# Side-chain replacements in a nanobody against a reductase

The binder covers a surface of the reductase made of helices, connecting loops and a short stretch of strand, where hydrophobic side chains lie among charged ones. The binder is a nanobody (VHH), a single antibody domain with three variable loops, CDR1 to CDR3. Every structure and binding outcome here comes from computation, with nothing measured.

Target sequence: MLTLYVIKNCDTCRKARKALDHKGIPFKVHDLREDGLSAALLEHILHRVPLVKVLNTRSTTWRELPEEDKQDVDANKARRLILANPTLLKRPLLETNEGEILIGYRDGDYDKLQG

Starting binder sequence: EVQLVESGGGLVKPGGSLRLSCAASGFELGDYENAWFRQAPGKEREFVSAIFFEDFILYVDSVKGRFTISRDNAKNSLYLQMNSLRAEDTAVYYCAADDLDYPPTHYFEYWGQGTLVTVSS

A model of the two together, with the target as the first chain:
């Protein structure tokens, strides 16, 4: 069972869901804000994707962080920031049956997925 | 034509320092996420440090406090100041740059050829 990690009101997340529905692939949706982002779930994600690739520093959330929160960031501080601000993760994230996580969505990205 | 060219590698004794440089051409580093990676003999390439938009900087735990990443937009260059070097820092160091949100990949889009750092007595 594939899992699509989303945040509400995300256009690329909507497109990703449509692509999975069109292929008829069974999947469940996990909203990182409404269904939650626990420390355990974040570690699950980060074990499968590099933190450097999944961190969303272009978000308004990042721009509004206090300057002291943006200094001397290592992996542990980044994790704390993400847990407090789930929009700091890139979205959507698609976890496949093989345990790979695909980051983001553009048209055609899911073409090789197996149902 | 996008290019990244690393320099500054060499042989250094434990406890010593080196400064790596990465010159970019064909694009502006400041419009991308920039990172250093390294690959030790027989091991997989690993993350070292990144500088994101608006100067957010991330380090792998093993180099925090010893390595400093920086960028000079006027020279379109990325740097890695490496202090208190250890034998385990021996690796080929790569400069990388990524245009954000390029799914579905775990890779940076642009890579240099690498510069060898050897830490040995």
């Amino acid at each position: 069972m594939l899992t699509l990690y989303v945040i509400k009101n995300c256009d690329t997340c909507r497109k990703a869901r449509k692509a999975l529905d069109h292929k008829g692939i069974p999947f469940k949706v996990h909203d990182l804000r409404e269904d939650g982002l626990s420390a355990a779930l974040l570690e699950h994600i980060l074990h499968r994707v590099p933190l450097v690739k999944v961190l969303n520093t272009r978000s308004t959330t990042w721009r509004e962080l206090p300057e002291e929160d943006k200094q001397d960031v290592d992996a542990n501080k980044a994790r704390r920031l993400i847990l407090a601000n789930p929009t700091l993760l890139k979205r959507p994230l698609l976890e496949t049956n093989e345990g790979e996580i695909l980051i983001g969505y553009r048209d055609g990205d899911y073409d090789k997925l197996q149902g | 034509e996008v290019q990244l060219v690393e320099s500054g590698g060499g042989l250094v004794k434990p406890g010593g320092s080196l400064r790596l440089s990465c010159a970019a051409s064909g694009f502006e580093l400041g419009d991308y996420e920039n990172a250093w990676f390294r690959q030790a003999p027989g091991k997989e390439r690993e993350f070292v440090s990144a500088i994101f938009f608006e100067d957010f900087i991330l380090y792998v735990d093993s180099v925090k406090g010893r390595f400093t990443i920086s960028r000079d937009n006027a020279k379109n260059s990325l740097y890695l100041q490496m202090n208190s070097l250890r034998a385990e820092d021996t690796a080929v160091y790569y400069c990388a740059a990524d245009d954000l949100d390029y799914p579905p990949t775990h890779y940076f889009e642009y890579w240099g050829q690498g510069t060898l750092v050897t830490v040995s007595s």

Residues are numbered sequentially along each chain, without an antibody numbering scheme. At the start, the binder's CDR2 and nearby framework lie against target residues including V52, L55, T57, W62 and V73, while CDR3 reaches target K53 and the segment from I101 to D109. Each candidate makes one replacement in the running best, which is initially the starting binder.

## Candidate 1: P104T

Judged against the running best, the P104T variant's predicted hold on the target is neither firmer nor looser. In CDR3, P104 rests against target L102 and D109, whereas threonine only grazes L102. The proline's packing seems to contribute little, and the new hydroxyl finds no partner on the target. The replacement is not kept.

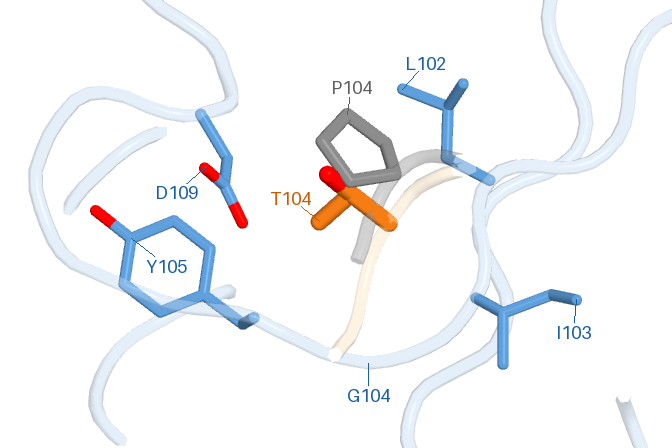
Binder replacement P104T, with the old side chain in gray, the new one in orange, and target L102, I103, G104, Y105 and D109 in blue. The close-ups each come from a single predicted structure, whose polar contacts are dashed; some don't hold up in repeat predictions, and the text doesn't count them.

## Candidate 2: F108Q

As for F108Q, the binder ends up binding worse in the prediction. The ring of F108 in CDR3 lies against target V52 and K53, and with glutamine the binder cannot be placed reliably. A polar amide is probably a poor substitute for a ring that covers a valine and the hydrocarbon stem of a lysine. F108 stays.

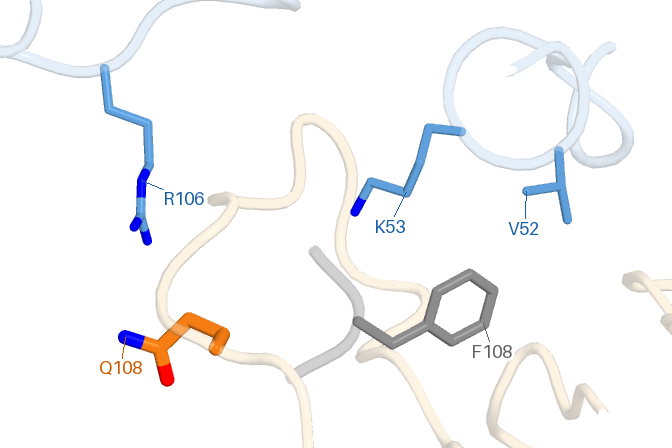
F108Q, with the variant laid onto the earlier design's pose, beside target V52, K53 and R106.

## Candidate 3: P103H

In this binder, P103H is not expected to alter binding appreciably. P103 in CDR3 lies along target I103, G104, Y105 and R106, while histidine only brushes target K53 and I103. Elsewhere, binder E33 gains a salt bridge with target K90, binder H106 gains a hydrogen bond to the backbone of target R48, and binder P104 leaves target L102. These gains and losses may cancel, and the running best is unchanged.

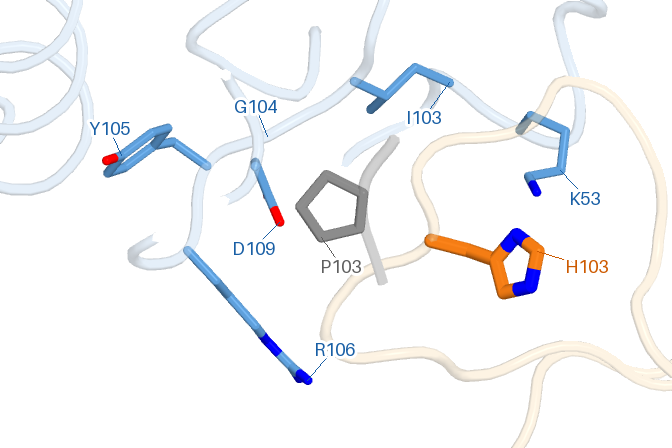
P103H beside target K53, I103 to R106, and D109.

## Candidate 4: P103N

According to the prediction, the P103N variant binds the target better than the running best. The proline's packing along target I103 to R106 gives way to a hydrogen bond from the backbone of binder N103 to target K53. Binder Y102 gains a hydrogen bond to target D109, and binder P104 loses its contact with target L102.

Removing proline frees the backbone, which may let CDR3 settle differently. Histidine also removes it but brings no gain, so the smaller asparagine presumably fits this loop better. P103N is carried forward.

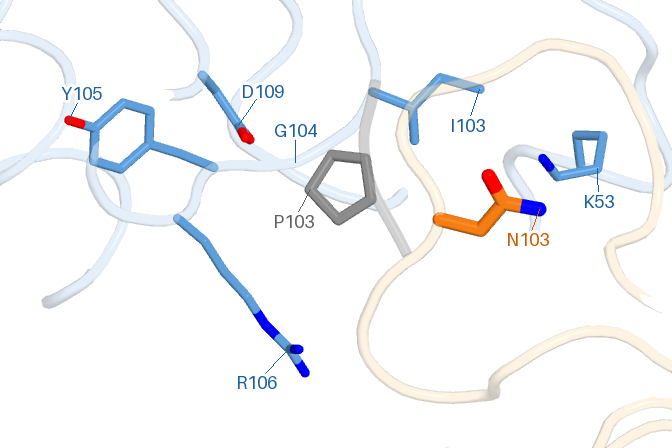
P103N beside target K53, I103 to R106, and D109.

## Candidate 5: P104T alongside N103

Judged against the running best, which now carries N103, the P104T variant's modelled hold is firmer. Here P104 only grazes target I103, whereas threonine sits against target R106 and hydrogen-bonds to target D109. Binder Y102 trades its bond to D109 for backbone and side-chain hydrogen bonds to R106, and binder E33 gains a salt bridge with target R58.

The same replacement is neutral in the starting binder, so its benefit depends on the neighbouring residue. A likely reading is that P103N lets the threonine hydroxyl reach the target's carboxylate. P104T is carried forward.

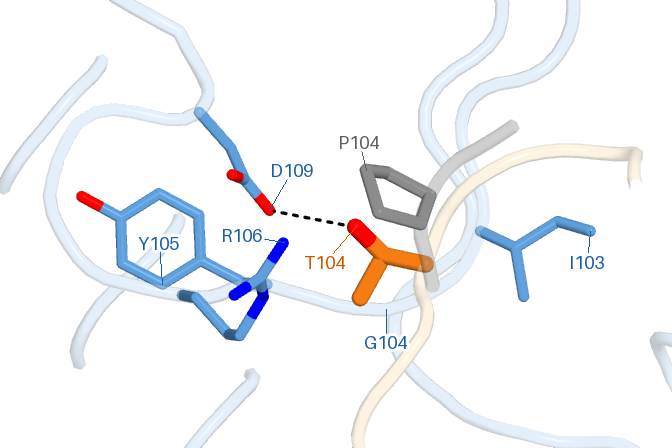
P104T beside target I103, G104, Y105, R106 and D109.

## Candidate 6: Y102W

As for Y102W, the binder is predicted to end up binding about as well as before. At this CDR3 position, tryptophan keeps the tyrosine's packing and backbone hydrogen bond with target R106 but loses the side-chain hydrogen bond. The tyrosine hydroxyl therefore appears dispensable. Y102 stays.

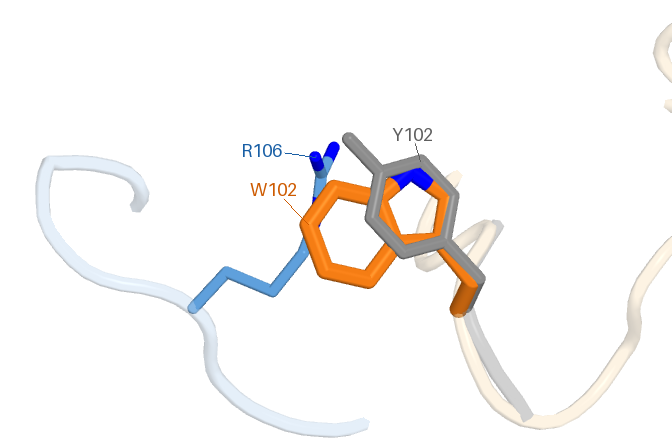
Y102W next to target R106.

## Candidate 7: F56E

In this binder, F56E sharply reduces predicted binding. F56 in CDR2 nestles among target L55, T57, W62 and V73, and glutamate keeps only T57 and W62. Binder Y59 and D61 gain contacts with target A75 and N76, respectively. In CDR3, however, Y102 loses its backbone bond to target R106, and H106 comes away from target P50 and I103. Placing a charge in this largely hydrophobic patch is probably costly, because a carboxylate must shed water to enter it. The replacement is dropped.

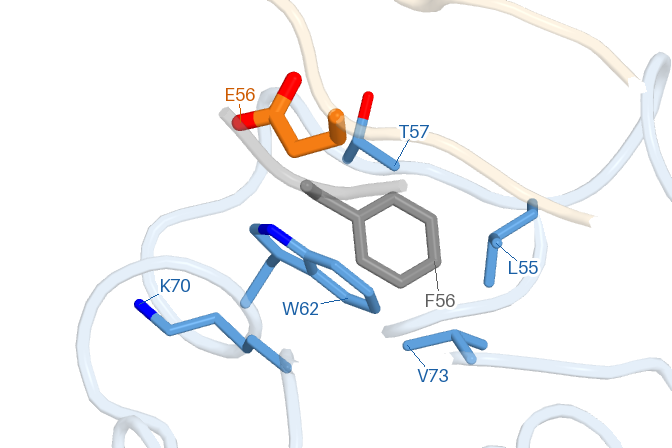
F56E among target L55, T57, W62, K70 and V73.

## Candidate 8: F52P

According to the prediction, the F52P variant binds the target far worse than the running best. F52 in CDR2 covers target V52, L55 and T57, and the proline variant has no dependable modelled position on the target. Proline removes the broad aromatic face and may also distort the CDR2 backbone. It is not kept.

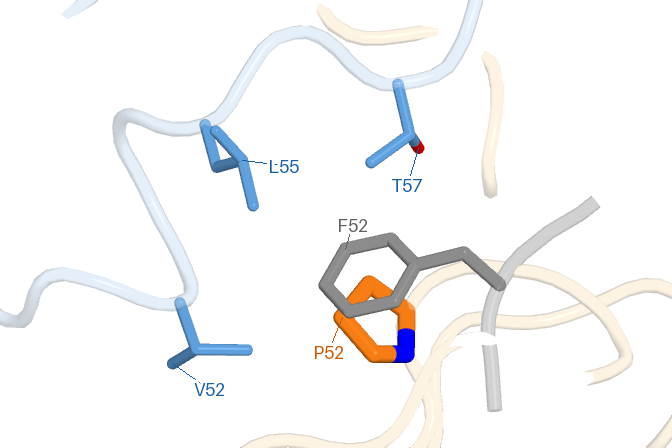
F52P beside target V52, L55 and T57.

## Candidate 9: F52N

Judged against the running best, the F52N variant's computed hold is far looser. Again the ring's contact with target V52, L55 and T57 gives way to a complex too uncertain to interpret. Asparagine lacks proline's backbone restrictions, which points to the lost hydrophobic ring as the common cause. F52 stays.

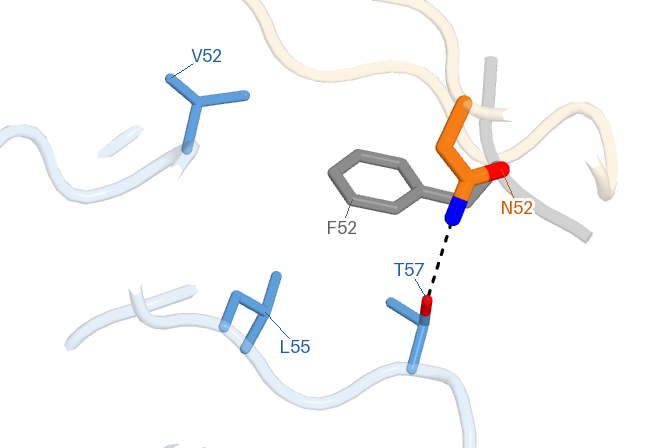
F52N beside target V52, L55 and T57.

## Candidate 10: Y102L

As for Y102L, the binder ends up binding about as well as before in the model. Leucine retains the backbone hydrogen bond to target R106 while giving up both the packing and the side-chain bond. Together with Y102W, this suggests that neither the hydroxyl nor an aromatic ring matters much here. The running best is unchanged.

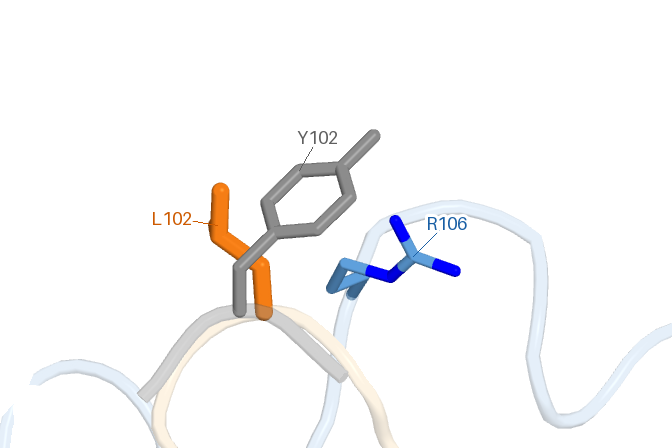
Y102L next to target R106.

## Candidate 11: F108I

In this binder, F108I greatly reduces expected binding. Phenylalanine covers target V52 and K53, but with isoleucine the prediction settles on no trustworthy arrangement. Since both a polar and an aliphatic substitute fare worse, hydrophobicity alone seems insufficient, and the reach and flat shape of the ring probably matter. F108 stays.

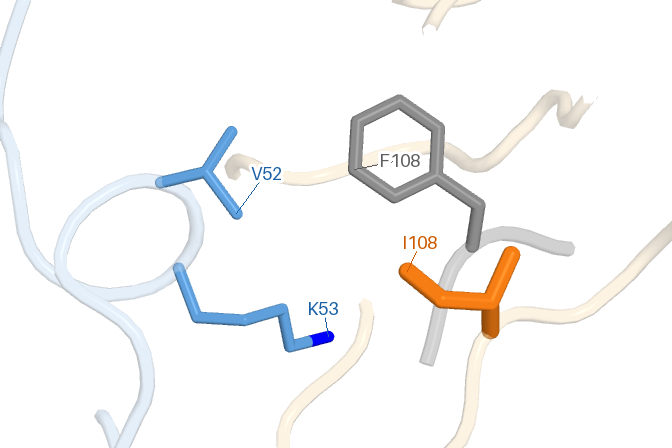
F108I beside target V52 and K53.

## Candidate 12: I57Y

According to the prediction, the I57Y variant binds the target much as the running best does. I57 in CDR2 makes only glancing contact with target K70 and V73, and tyrosine just skims V73. The larger side chain apparently finds no additional surface to cover, and it is not kept.

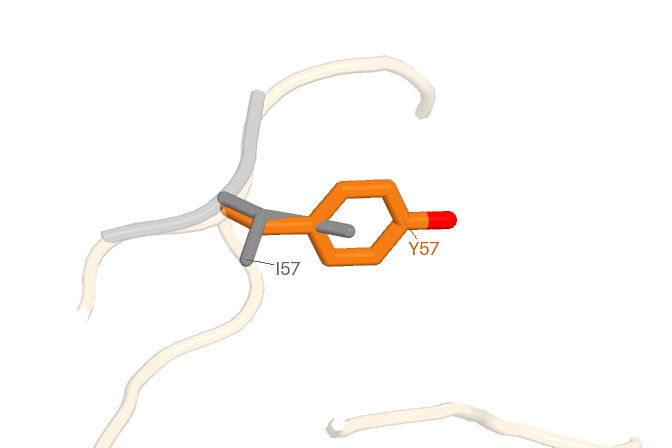
I57Y, with no target residue close enough to be drawn.

## Candidate 13: F56V

Judged against the running best, the F56V variant's predicted hold is firmer. Valine stays against target T57 and W62, gives up L55 and V73, and picks up K70. Binder F53 gains a backbone hydrogen bond to target T57, and binder T104 gains contact with target Y105. Binder D61 loses its packing against target D74 and its bond to the A75 backbone, and binder Y102 loses its backbone bond to target R106.

Glutamate also touches target T57 and W62 yet fares far worse, so the site seems to prefer a nonpolar residue. A compact one may let CDR2 sit closer. F56V is carried forward.

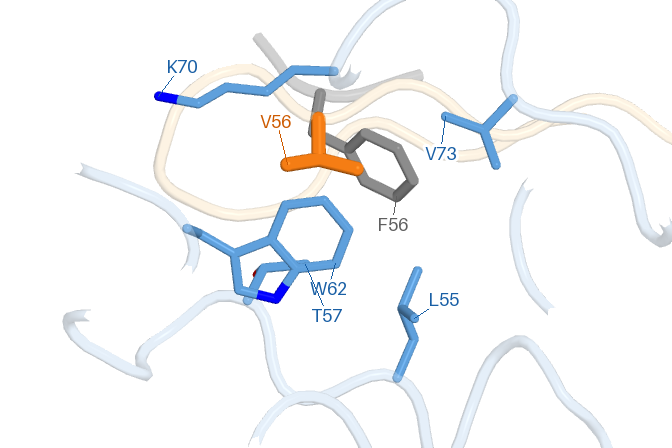
F56V among target L55, T57, W62, K70 and V73.

## Candidate 14: L100P

As for L100P, the binder is expected to bind about as well as before. L100 in CDR3 leans on target K53 and makes a backbone hydrogen bond to target K90, while proline only brushes target R58 and K90. Binder E33 and D99 lose their salt bridges with R58, binder L58 leaves target V52, and binder F53 gains packing against target T57. The contacts do not explain why these losses cost so little. L100 stays.

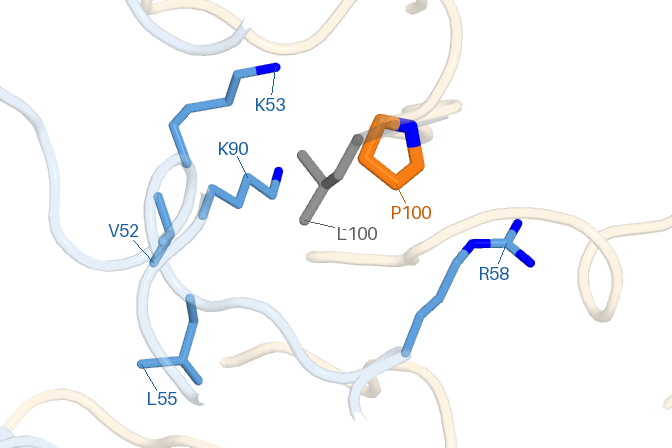
L100P near target V52, K53, L55, R58 and K90.

## Candidate 15: F53H

In this binder, F53H strongly reduces computed binding. At this CDR2 position, histidine still lies against target R58, but the backbone hydrogen bond to target T57 disappears. Binder E54 abandons its salt bridge with target R63 for one with R58 and a hydrogen bond to T57, and binder F52 loses contact with target L55. The smaller, more polar ring may be a poorer partner for arginine and may shift the surrounding loop. F53 stays.

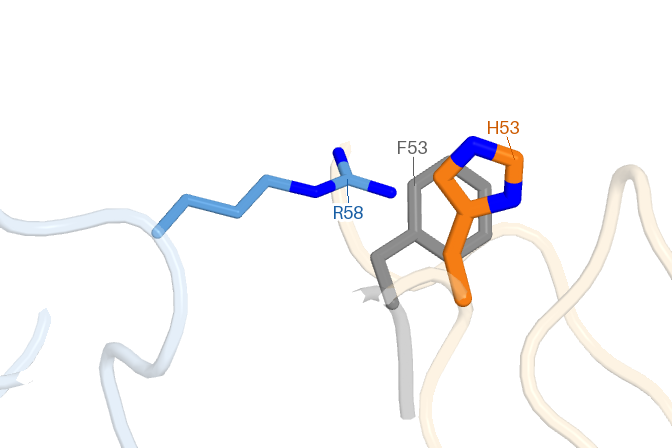
F53H next to target R58, with the old binder laid onto the new pose.

## Candidate 16: F52L

According to the prediction, the F52L variant binds the target far worse than the running best. Leucine reaches target L55 but no longer V52 or T57. Binder I57 loses its backbone pairing with target V73, binder L58 leaves target L51, and binder E33 switches its salt bridge from target R58 to K90. New contacts from binder T104 to target D109 and from binder Y107 to target K53 evidently do not compensate. With proline, asparagine and leucine all far worse, the full ring seems necessary to span this patch. F52 stays.

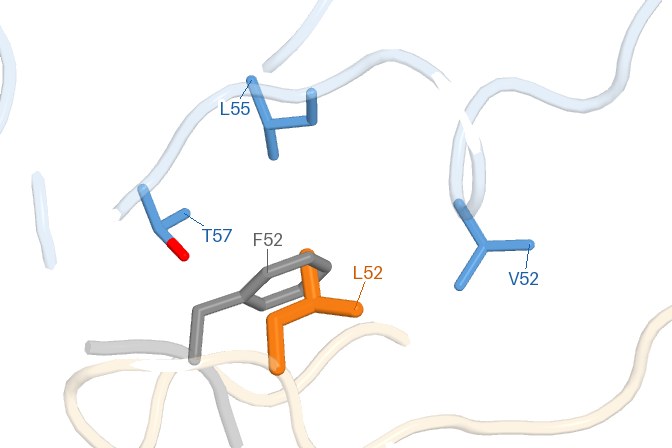
F52L beside target V52, L55 and T57.

## Candidate 17: I57K

Judged against the running best, the I57K variant's modelled hold is neither firmer nor looser. Both residues make the same backbone-to-backbone hydrogen bond with target V73, although binder F53 loses its backbone bond to target T57. Position 57 appears to work through its main chain, which also fits the neutral result with tyrosine. The result further suggests that losing the T57 bond is not enough to explain F53H. I57 stays.

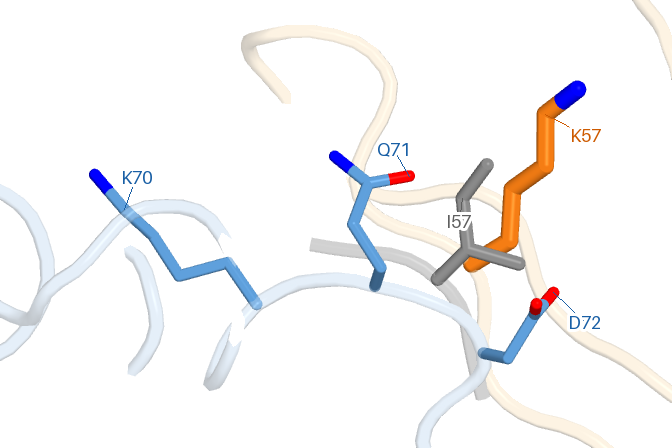
I57K near target K70, Q71 and D72.

## Candidate 18: T104I

As for T104I, the binder ends up binding far worse in the prediction. T104 lies along target I103 to R106 and hydrogen-bonds to target D109. Isoleucine instead touches target L102, I103 and D109 and pairs its backbone with that of I103. Binder D61 gains a bond to the backbone of target A75, while binder F53 loses its bond to target T57 and binder E54 loses its salt bridge with target R63.

Both side chains branch at the beta carbon, but isoleucine is larger and has no hydroxyl. It probably leaves the target's carboxylate facing hydrocarbon and moves the loop out of position. T104 stays.

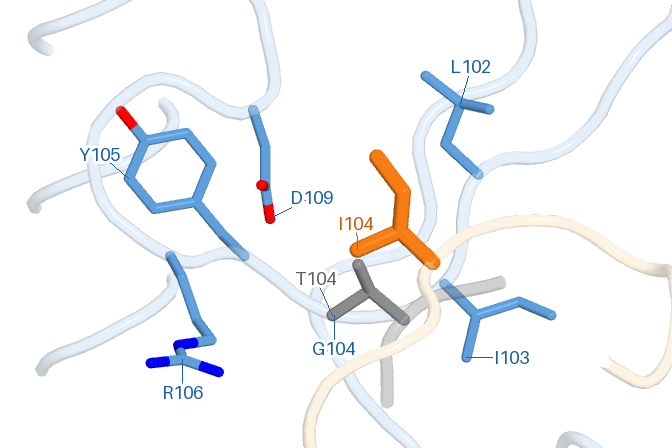
T104I beside target L102 to R106 and D109.

## The design with F56V, P103N and P104T

The best design overall is candidate 13, which combines F56V, P103N and P104T. It is predicted to bind far better than the starting binder, with moderate confidence in the modelled interface.

Final binder sequence: EVQLVESGGGLVKPGGSLRLSCAASGFELGDYENAWFRQAPGKEREFVSAIFFEDVILYVDSVKGRFTISRDNAKNSLYLQMNSLRAEDTAVYYCAADDLDYNTTHYFEYWGQGTLVTVSS

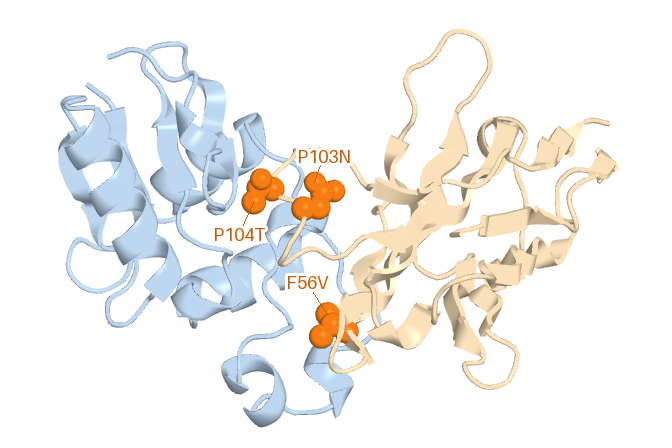
The whole final complex, with the target in pale blue, the binder in pale orange, and the side chains that differ from the start as orange spheres.

## What this target wants from a binder

The predictions favor phenylalanine at binder positions 52, 53 and 108. F52 spans target V52, L55 and T57, F53 lies against target R58, and F108 covers target V52 and K53. At binder position 56, beside target T57 and W62, they favor a compact nonpolar side chain, with valine ahead of phenylalanine.

In CDR3, they favor asparagine at 103 together with threonine at 104, whose hydroxyl can then reach target D109. Binder positions 57, 100 and 102 tolerate the replacements tried but gain nothing from them. The final model also pairs the backbone of binder I57 and Y59 with target V73, and sets acidic binder residues against target K53, R58 and R63, although no candidate tests those interactions in isolation.

The predictions argue against trading the phenylalanines at 52, 53 or 108 for smaller side chains, and at 52 and 108 this holds even for hydrophobic ones. They also disfavor a negative charge at binder position 56 and a bulkier, purely nonpolar residue in place of T104.